The target is arsenite methyltransferase.

Target sequence: MEWIERFIEAKLNPIYRAHYALWIHWWPLWRALYSGRNIQRKWEQFSLVKEGQYFLDYGCGTGDFTIPAARIVGKRGKVYALDCFPRQLKIVEKKSRKAGLSNIETILSNNNTGLPDECIDIVWMCDVLHEIEQRRAVLEDIHRVLKKDGILAIHDSMRDKVLSYTTGLFSLTGRDDKLLRFVK

Starting minibinder sequence: MTKKEQTFELLKAMMFYVIFISGKATPQETSELFSLAFDYEDAEEDDEEILEDLLELMEEIANR

Modelled complex:
Amino acid sequence: MEWIERFIEAKLNPIYRAHYALWIHWWPLWRALYSGRNIQRKWEQFSLVKEGQYFLDYGCGTGDFTIPAARIVGKRGKVYALDCFPRQLKIVEKKSRKAGLSNIETILSNNNTGLPDECIDIVWMCDVLHEIEQRRAVLEDIHRVLKKDGILAIHDSMRDKVLSYTTGLFSLTGRDDKLLRFVK
Amino acid sequence: MTKKEQTFELLKAMMFYVIFISGKATPQETSELFSLAFDYEDAEEDDEEILEDLLELMEEIANR
Repeated sequence: MEWIERFIEAKLNPIYRAHYALWIHWWPLWRALYSGRNIQRKWEQFSLVKEGQYFLDYGCGTGDFTIPAARIVGKRGKVYALDCFPRQLKIVEKKSRKAGLSNIETILSNNNTGLPDECIDIVWMCDVLHEIEQRRAVLEDIHRVLKKDGILAIHDSMRDKVLSYTTGLFSLTGRDDKLLRFVK
Repeated sequence: MTKKEQTFELLKAMMFYVIFISGKATPQETSELFSLAFDYEDAEEDDEEILEDLLELMEEIANR
């Protein structure tokens, strides 16, 4: 049975209409909470993303950070967009083609990047680390693929847990309420 | 109101249903829905590829 019929029946319900009206009134708030634009502004503040870099978007989703990163790093740089869901990577590939970007490569993985030692300038993890079961092993692989002067930037509401997972692997070089900037 | 704007009003109502009424979306899927919706809203024209991706995700969640 098609879910659209259930949606249409729900939409006729006065209780649905009242709750939806309240929810849609706050659409700008939902946009602020779920948009990556405020998070992306931190890239300049913490000197994270520069032209010519090799950037790993760990847990890239539909490419909210992949696409802007690819534009910043430019033709001399590259973005690796890693996710464990094929649908996400298909969307990233569509966006890449539509944007005319040729410097994005997708990686389907739930742990190991498969990348060479010391090939990445910056690794970006936004709201991903708390969803990973083998967190330490993932961070050890990230440590391996980062260049000696490479940066790991983690943006996560569970900041204190992020610090505990990185102990002994990375040195903290900068932070705010949710962002942690590390070097090897 | 343009056809794209009418479509987007319907898409937002469908999103509300999928997220709050069906109760089946994971936090990851909720983020994906919002990301696609913002991409659709920000497109200069009715972007059928984004629309298709958004509808496919909503159908996957709702039929779970």

Every structure here is computed, and every verdict on binding is a prediction from a modelled interface, not a measurement.

Is the mutant with Ala13→Asp and Phe34→Tyr predicted to improve on the starting design? The binder's Ala13 rests against target Phe7 and Tyr20 and makes a backbone hydrogen bond to Tyr16. Its Phe34 lies among target Trp23, Trp27, Trp30 and Tyr34.

Yes, it is a predicted improvement and becomes the incumbent, the design on which further substitutions are made. Both positions keep their contacts. Asp13 adds a salt bridge to target Lys11 and another hydrogen bond to Tyr16, while the new tyrosine hydrogen-bonds to Trp23. Adding polar bonds without sacrificing packing probably helps, though either substitution could be responsible.

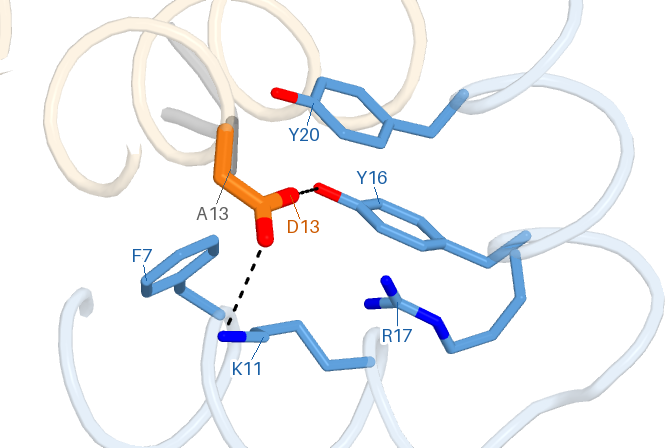
Ala13→Asp, with the old side chain in gray, the new one in orange, and target Phe7, Lys11, Tyr16, Arg17 and Tyr20 in blue. These views use one predicted model apiece and draw its polar contacts as dashes; a bond that most other predictions lack is treated as absent in the text.

Does Glu32→Met gain or lose predicted affinity? In the binder's second helix, Glu32 touches target Thr62, forms a salt bridge with Arg87 and hydrogen-bonds to Gln88.

It gains affinity in the model, and Met32 is carried forward. Methionine lies against the same three residues without either polar bond. This patch may reward nonpolar contact with the carbon portions of its side chains more than it rewards charge pairing.

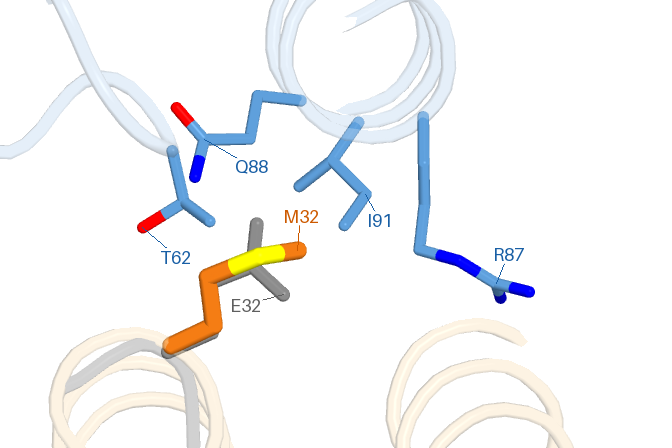
Glu32→Met beside target Thr62, Arg87, Gln88 and Ile91.

Weaker or stronger: the binder with Met32→Gln, which replaces the methionine lying against target Thr62, Arg87 and Gln88?

Weaker, by prediction, so Met32 stays. Glutamine only grazes Gln88, and binder Glu60 loses its salt bridge to Arg87. Since glutamine and methionine are similar in length, nonpolar character seems to matter here more than reach.

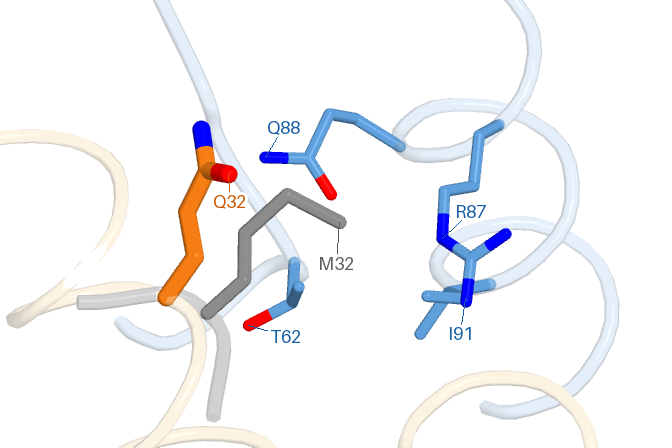
Met32→Gln beside target Thr62, Arg87, Gln88 and Ile91.

Do Phe38→Gln and Asp42→Gln make the modelled binder stick better? In the second helix, Phe38 contacts target Trp27, Trp30, Arg31, Tyr34 and Ser35, while Asp42 pairs with Arg31 and Arg37.

No, predicted binding worsens, and neither is kept. Gln38 touches target Arg31 and hydrogen-bonds to Ser35 but leaves the aromatic rings, and Gln42 merely brushes Arg37. The cost could come from lost ring packing, lost salt bridges or both.

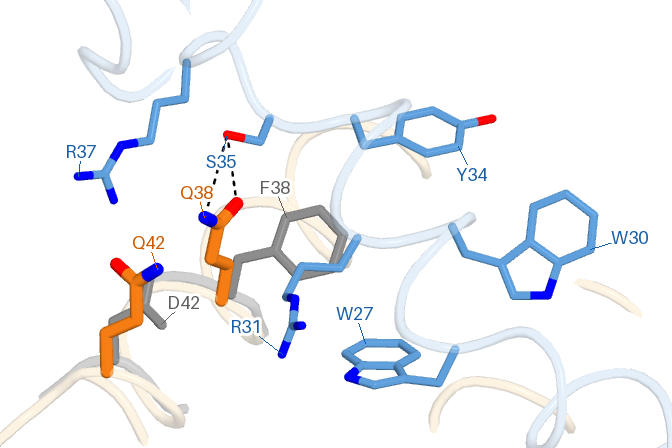
Phe38→Gln and Asp42→Gln with target Trp27, Trp30, Arg31, Tyr34, Ser35 and Arg37.

Which is expected to bind more tightly, the incumbent or the mutant with Tyr17→Arg and Phe38→Leu? Tyr17, in the first helix, spans target Trp3, Arg6, Phe7, Ala10 and Tyr16, while Phe38 occupies the patch around Trp27 and Trp30.

The prediction favors the incumbent. Arg17 hydrogen-bonds to the target backbone at Phe7 and Ala10 and touches Leu12, but gives up most of tyrosine's packing. Binder Asp13 also loses its salt bridge, and Leu38 misses target Trp30. Either position may need the breadth of an aromatic ring.

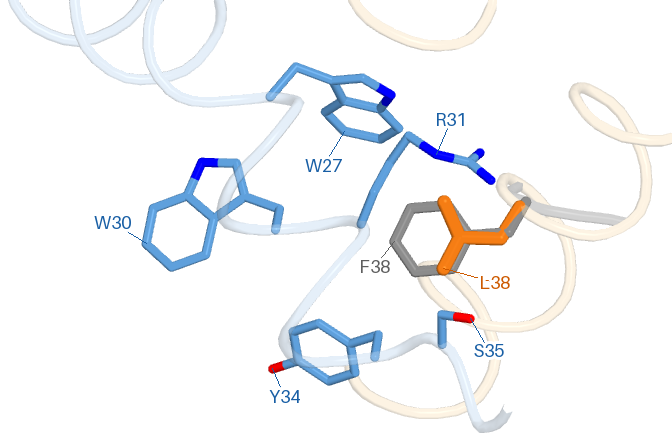
Phe38→Leu among target Trp27, Trp30, Arg31, Tyr34 and Ser35.

Is the mutant with Phe16→Val and Phe38→Tyr a stronger predicted binder than the incumbent? Binder Phe16 nestles among target Tyr16, His19, Tyr20 and Trp23, and Phe38 reaches from Trp27 to Ser35.

No, it is predicted to be far weaker and is set aside. Val16 keeps the same neighbors, though its small side chain presumably fills the space less well. Tyr38 loses target Trp30 and Ser35, and the binder's Tyr34 parts from target Trp30 and Tyr34. Poor filling at one site and an awkward hydroxyl at the other are both plausible causes.

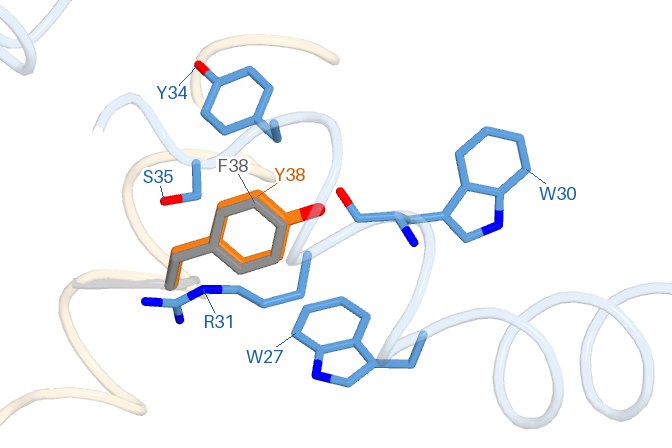
Phe38→Tyr among target Trp27, Trp30, Arg31, Tyr34 and Ser35.

Would Tyr17→Glu with Ala62→Met be a predicted improvement? Tyr17 covers target Trp3, Arg6, Phe7, Ala10 and Tyr16. Ala62, in the third helix, touches Trp3 and makes a backbone hydrogen bond to Arg6.

No, the model makes this a step backward, and the incumbent stands. Glu17 retains only Trp3 and Phe7, while Met62 keeps Trp3 but loses the bond to Arg6. Both charged replacements for Tyr17 shrink its footprint, which suggests that the ring matters, although neither is tested alone.

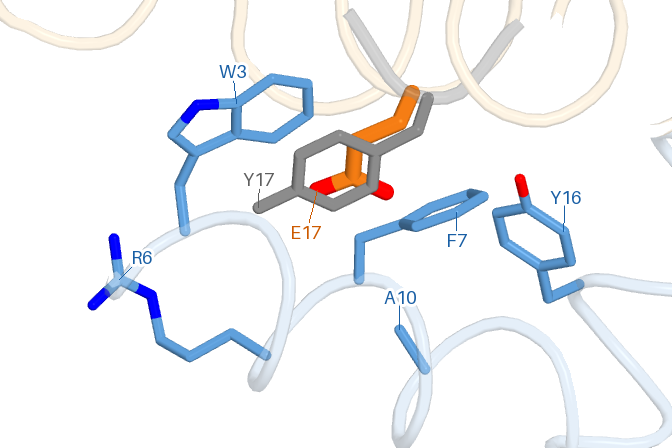
Tyr17→Glu with target Trp3, Arg6, Phe7, Ala10 and Tyr16.

Does the binder gain or lose predicted affinity with Glu49→Trp and Met58→Phe? Both sit in the third helix, where Glu49 forms a salt bridge with target Lys98 and Met58 leans on Trp3.

It gains computed affinity, and both substitutions join the incumbent. Trp49 lies along target Lys94, Lys95 and Lys98, and Phe58 keeps the contact with Trp3. Lys98 still has an acidic partner, as binder Asp46 takes over from Asp47. Lysine's long carbon chain and positive tip both suit an aromatic face, and Phe58 offers ring-to-ring packing, so either could explain the gain.

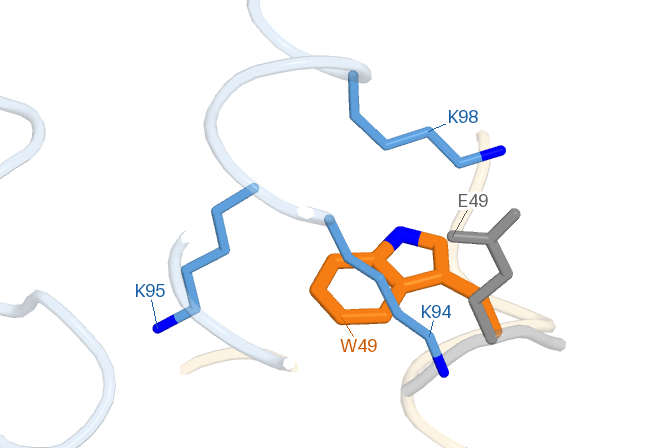
Glu49→Trp beside target Lys94, Lys95 and Lys98.

Stronger or weaker: the binder with Met14→Trp and Asp53→Tyr? Met14, in the first helix, touches target Trp3 and Phe7, while Asp53, in the third, pairs with Lys94.

Weaker in the model, so both are dropped. Trp14 adds target Ile4 and Tyr53 reaches Ile91, but the Lys94 salt bridge disappears, as does the hydrogen bond from binder Ser35 to target Thr62. The extra bulk apparently fails to repay those losses.

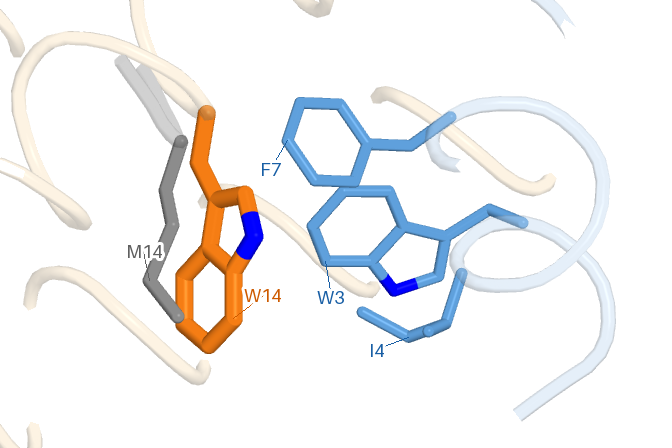
Met14→Trp with target Trp3, Ile4 and Phe7.

Does Glu59→Asp, which shortens a third-helix side chain resting on target Trp3, help the modelled binder hold on?

No, predicted binding stays roughly where it was, and Glu59 remains. Asp59 exchanges the Trp3 contact for a hydrogen bond to the backbone of target Met1, while binder Val18 picks up Trp3. This looks like an even trade.

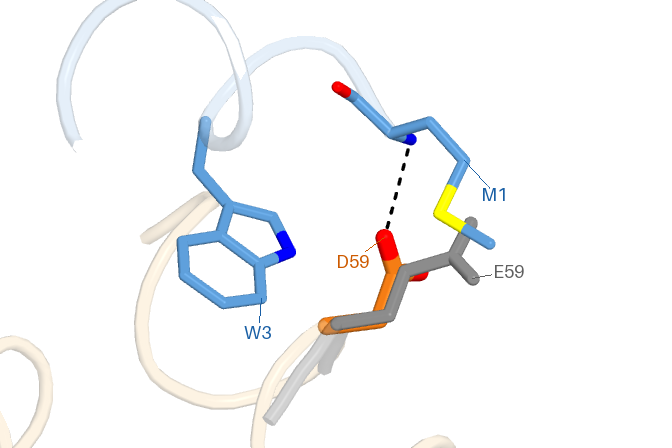
Glu59→Asp near target Met1 and Trp3.

Which should bind more tightly, the incumbent or the Phe58→Trp mutant, which enlarges the ring facing target Trp3?

The incumbent does, according to the prediction. Trp58 still meets Trp3, but binder Met14 and Tyr17 both lose contact with it. The larger ring probably crowds a target residue that several binder side chains share.

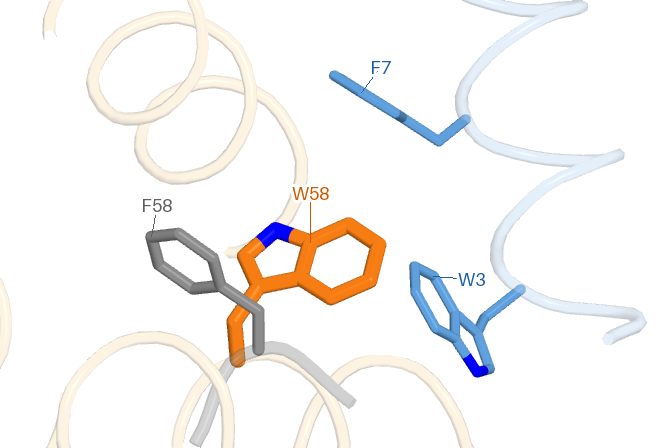
Phe58→Trp beside target Trp3 and Phe7.

Is the mutant with Tyr34→Phe and Glu59→Lys predicted to bind more strongly than the incumbent? The binder's Tyr34 sits against target Trp23 and Trp27 and hydrogen-bonds to Trp23, while Glu59 touches Trp3.

No, its predicted binding is far weaker, and the incumbent stays. Phe34 adds contacts with target Trp30 and Tyr34 but lacks the hydrogen bond, and Lys59 scarcely reaches Trp3. Since Asp59 leaves Trp3 at no evident cost, the missing hydroxyl is a reasonable suspect, though lysine may also contribute.

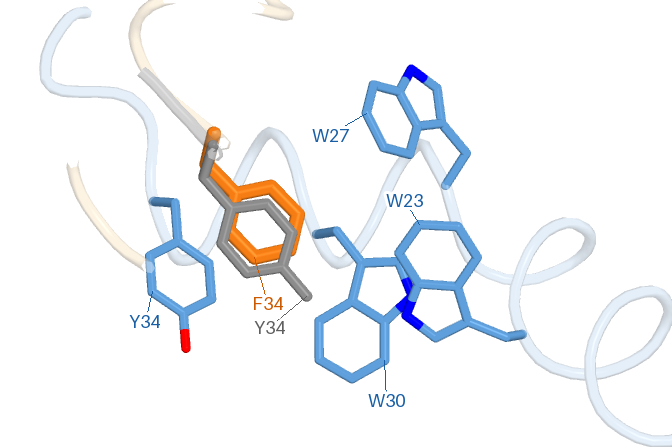
Binder Tyr34→Phe among target Trp23, Trp27, Trp30 and Tyr34.

Are Ile21→Gln and Asp46→Val predicted to improve on the incumbent? Ile21, in the first helix, touches target Tyr16, and the loop residue Asp46 pairs with Lys98.

No, the two designs are predicted to be roughly equal, so neither substitution is adopted. Gln21 keeps Tyr16 and adds Ala10. Val46 makes no lasting contact, but binder Asp47 resumes the salt bridge to Lys98, which may cushion the change.

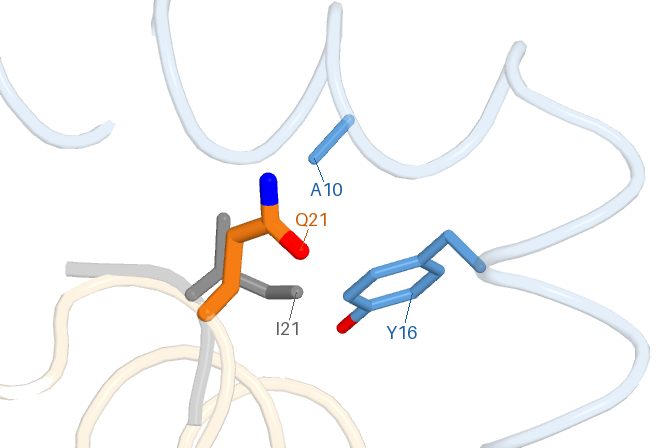
Ile21→Gln beside target Ala10 and Tyr16.

Is predicted affinity gained or lost with Met14→Trp and Asp46→Leu? Binder Met14 lies against target Trp3 and Phe7, and Asp46 supplies the salt bridge to Lys98.

It is lost in the model, leaving the incumbent in place. Trp14 finds no new partner, Leu46 touches Lys98 without pairing with its charge, and binder Glu59 and Asn63 stop packing against Trp3, although Glu59 now hydrogen-bonds to it. Both Trp14 mutants fare worse, which hints at crowding, but each also removes a salt bridge.

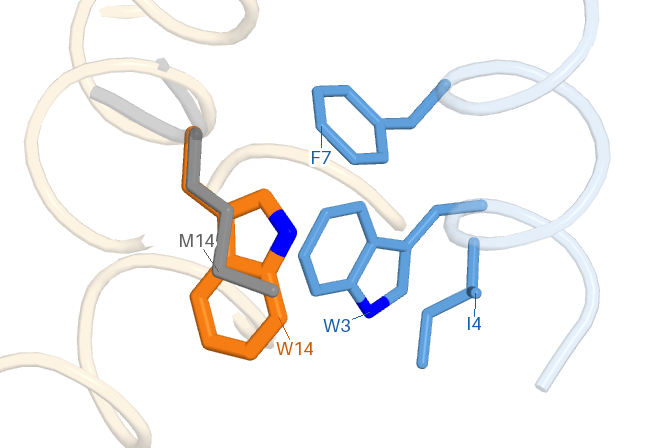
Met14→Trp near target Trp3, Ile4 and Phe7.

Weaker or stronger: the binder with Glu59→Arg, which reverses the charge of a side chain touching target Trp3?

Neither, as predicted binding is about the same, and Glu59 is retained. Arginine also rests on Trp3, so charge seems to matter little here. That casts more suspicion on Tyr34→Phe in the Lys59 mutant, without settling the matter.

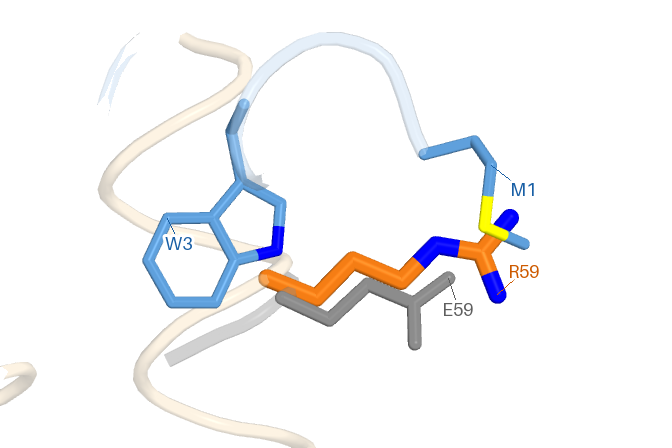
Glu59→Arg near target Met1 and Trp3.

The best design overall carries Ala13→Asp, Glu32→Met, Phe34→Tyr, Glu49→Trp and Met58→Phe. It is predicted to bind far better than the starting design, and its interface is modelled with confidence.

Final sequence: MTKKEQTFELLKDMMFYVIFISGKATPQETSMLYSLAFDYEDAEEDDEWILEDLLELFEEIANR

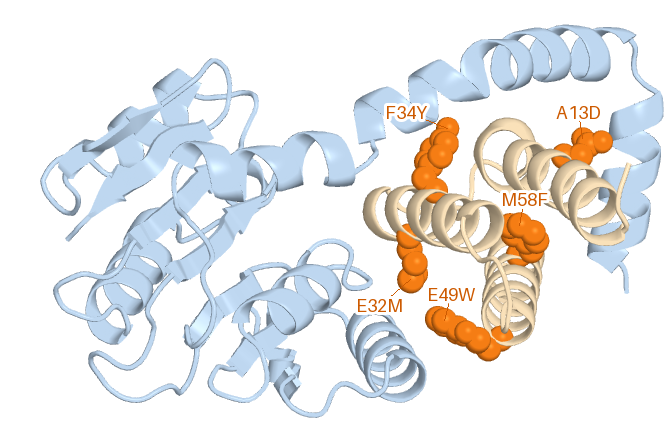
The final complex, with the target in pale blue, the binder in pale orange and the side chains that differ from the start as orange spheres.

Against this target, the predictions favor a binder that meets aromatic side chains with rings of its own: Phe16 by target Tyr20 and Trp23, Tyr17 and Phe58 by Trp3, and Phe38 by Trp27 and Trp30. They also favor polar groups that add bonds while preserving packing, as Asp13 does with target Lys11 and Tyr16, and binder Tyr34 with Trp23. Charged target residues offer packing surfaces too, with Met32 lying against Arg87 and Trp49 along the lysines, while binder acids such as Asp42 and Asp53 supply salt bridges. Of the retained substitutions, only Met32 shows its benefit in isolation.

The predictions disfavor glutamate or glutamine at binder position 32 and tryptophan at 58. On the less direct evidence of paired substitutions, they also discourage shrinking Phe16, putting a charge at 17, replacing Phe38, enlarging Met14 to tryptophan or removing the hydroxyl at 34. Positions 21, 46 and 59 appear to tolerate some changes, though none of those tried brings a predicted gain.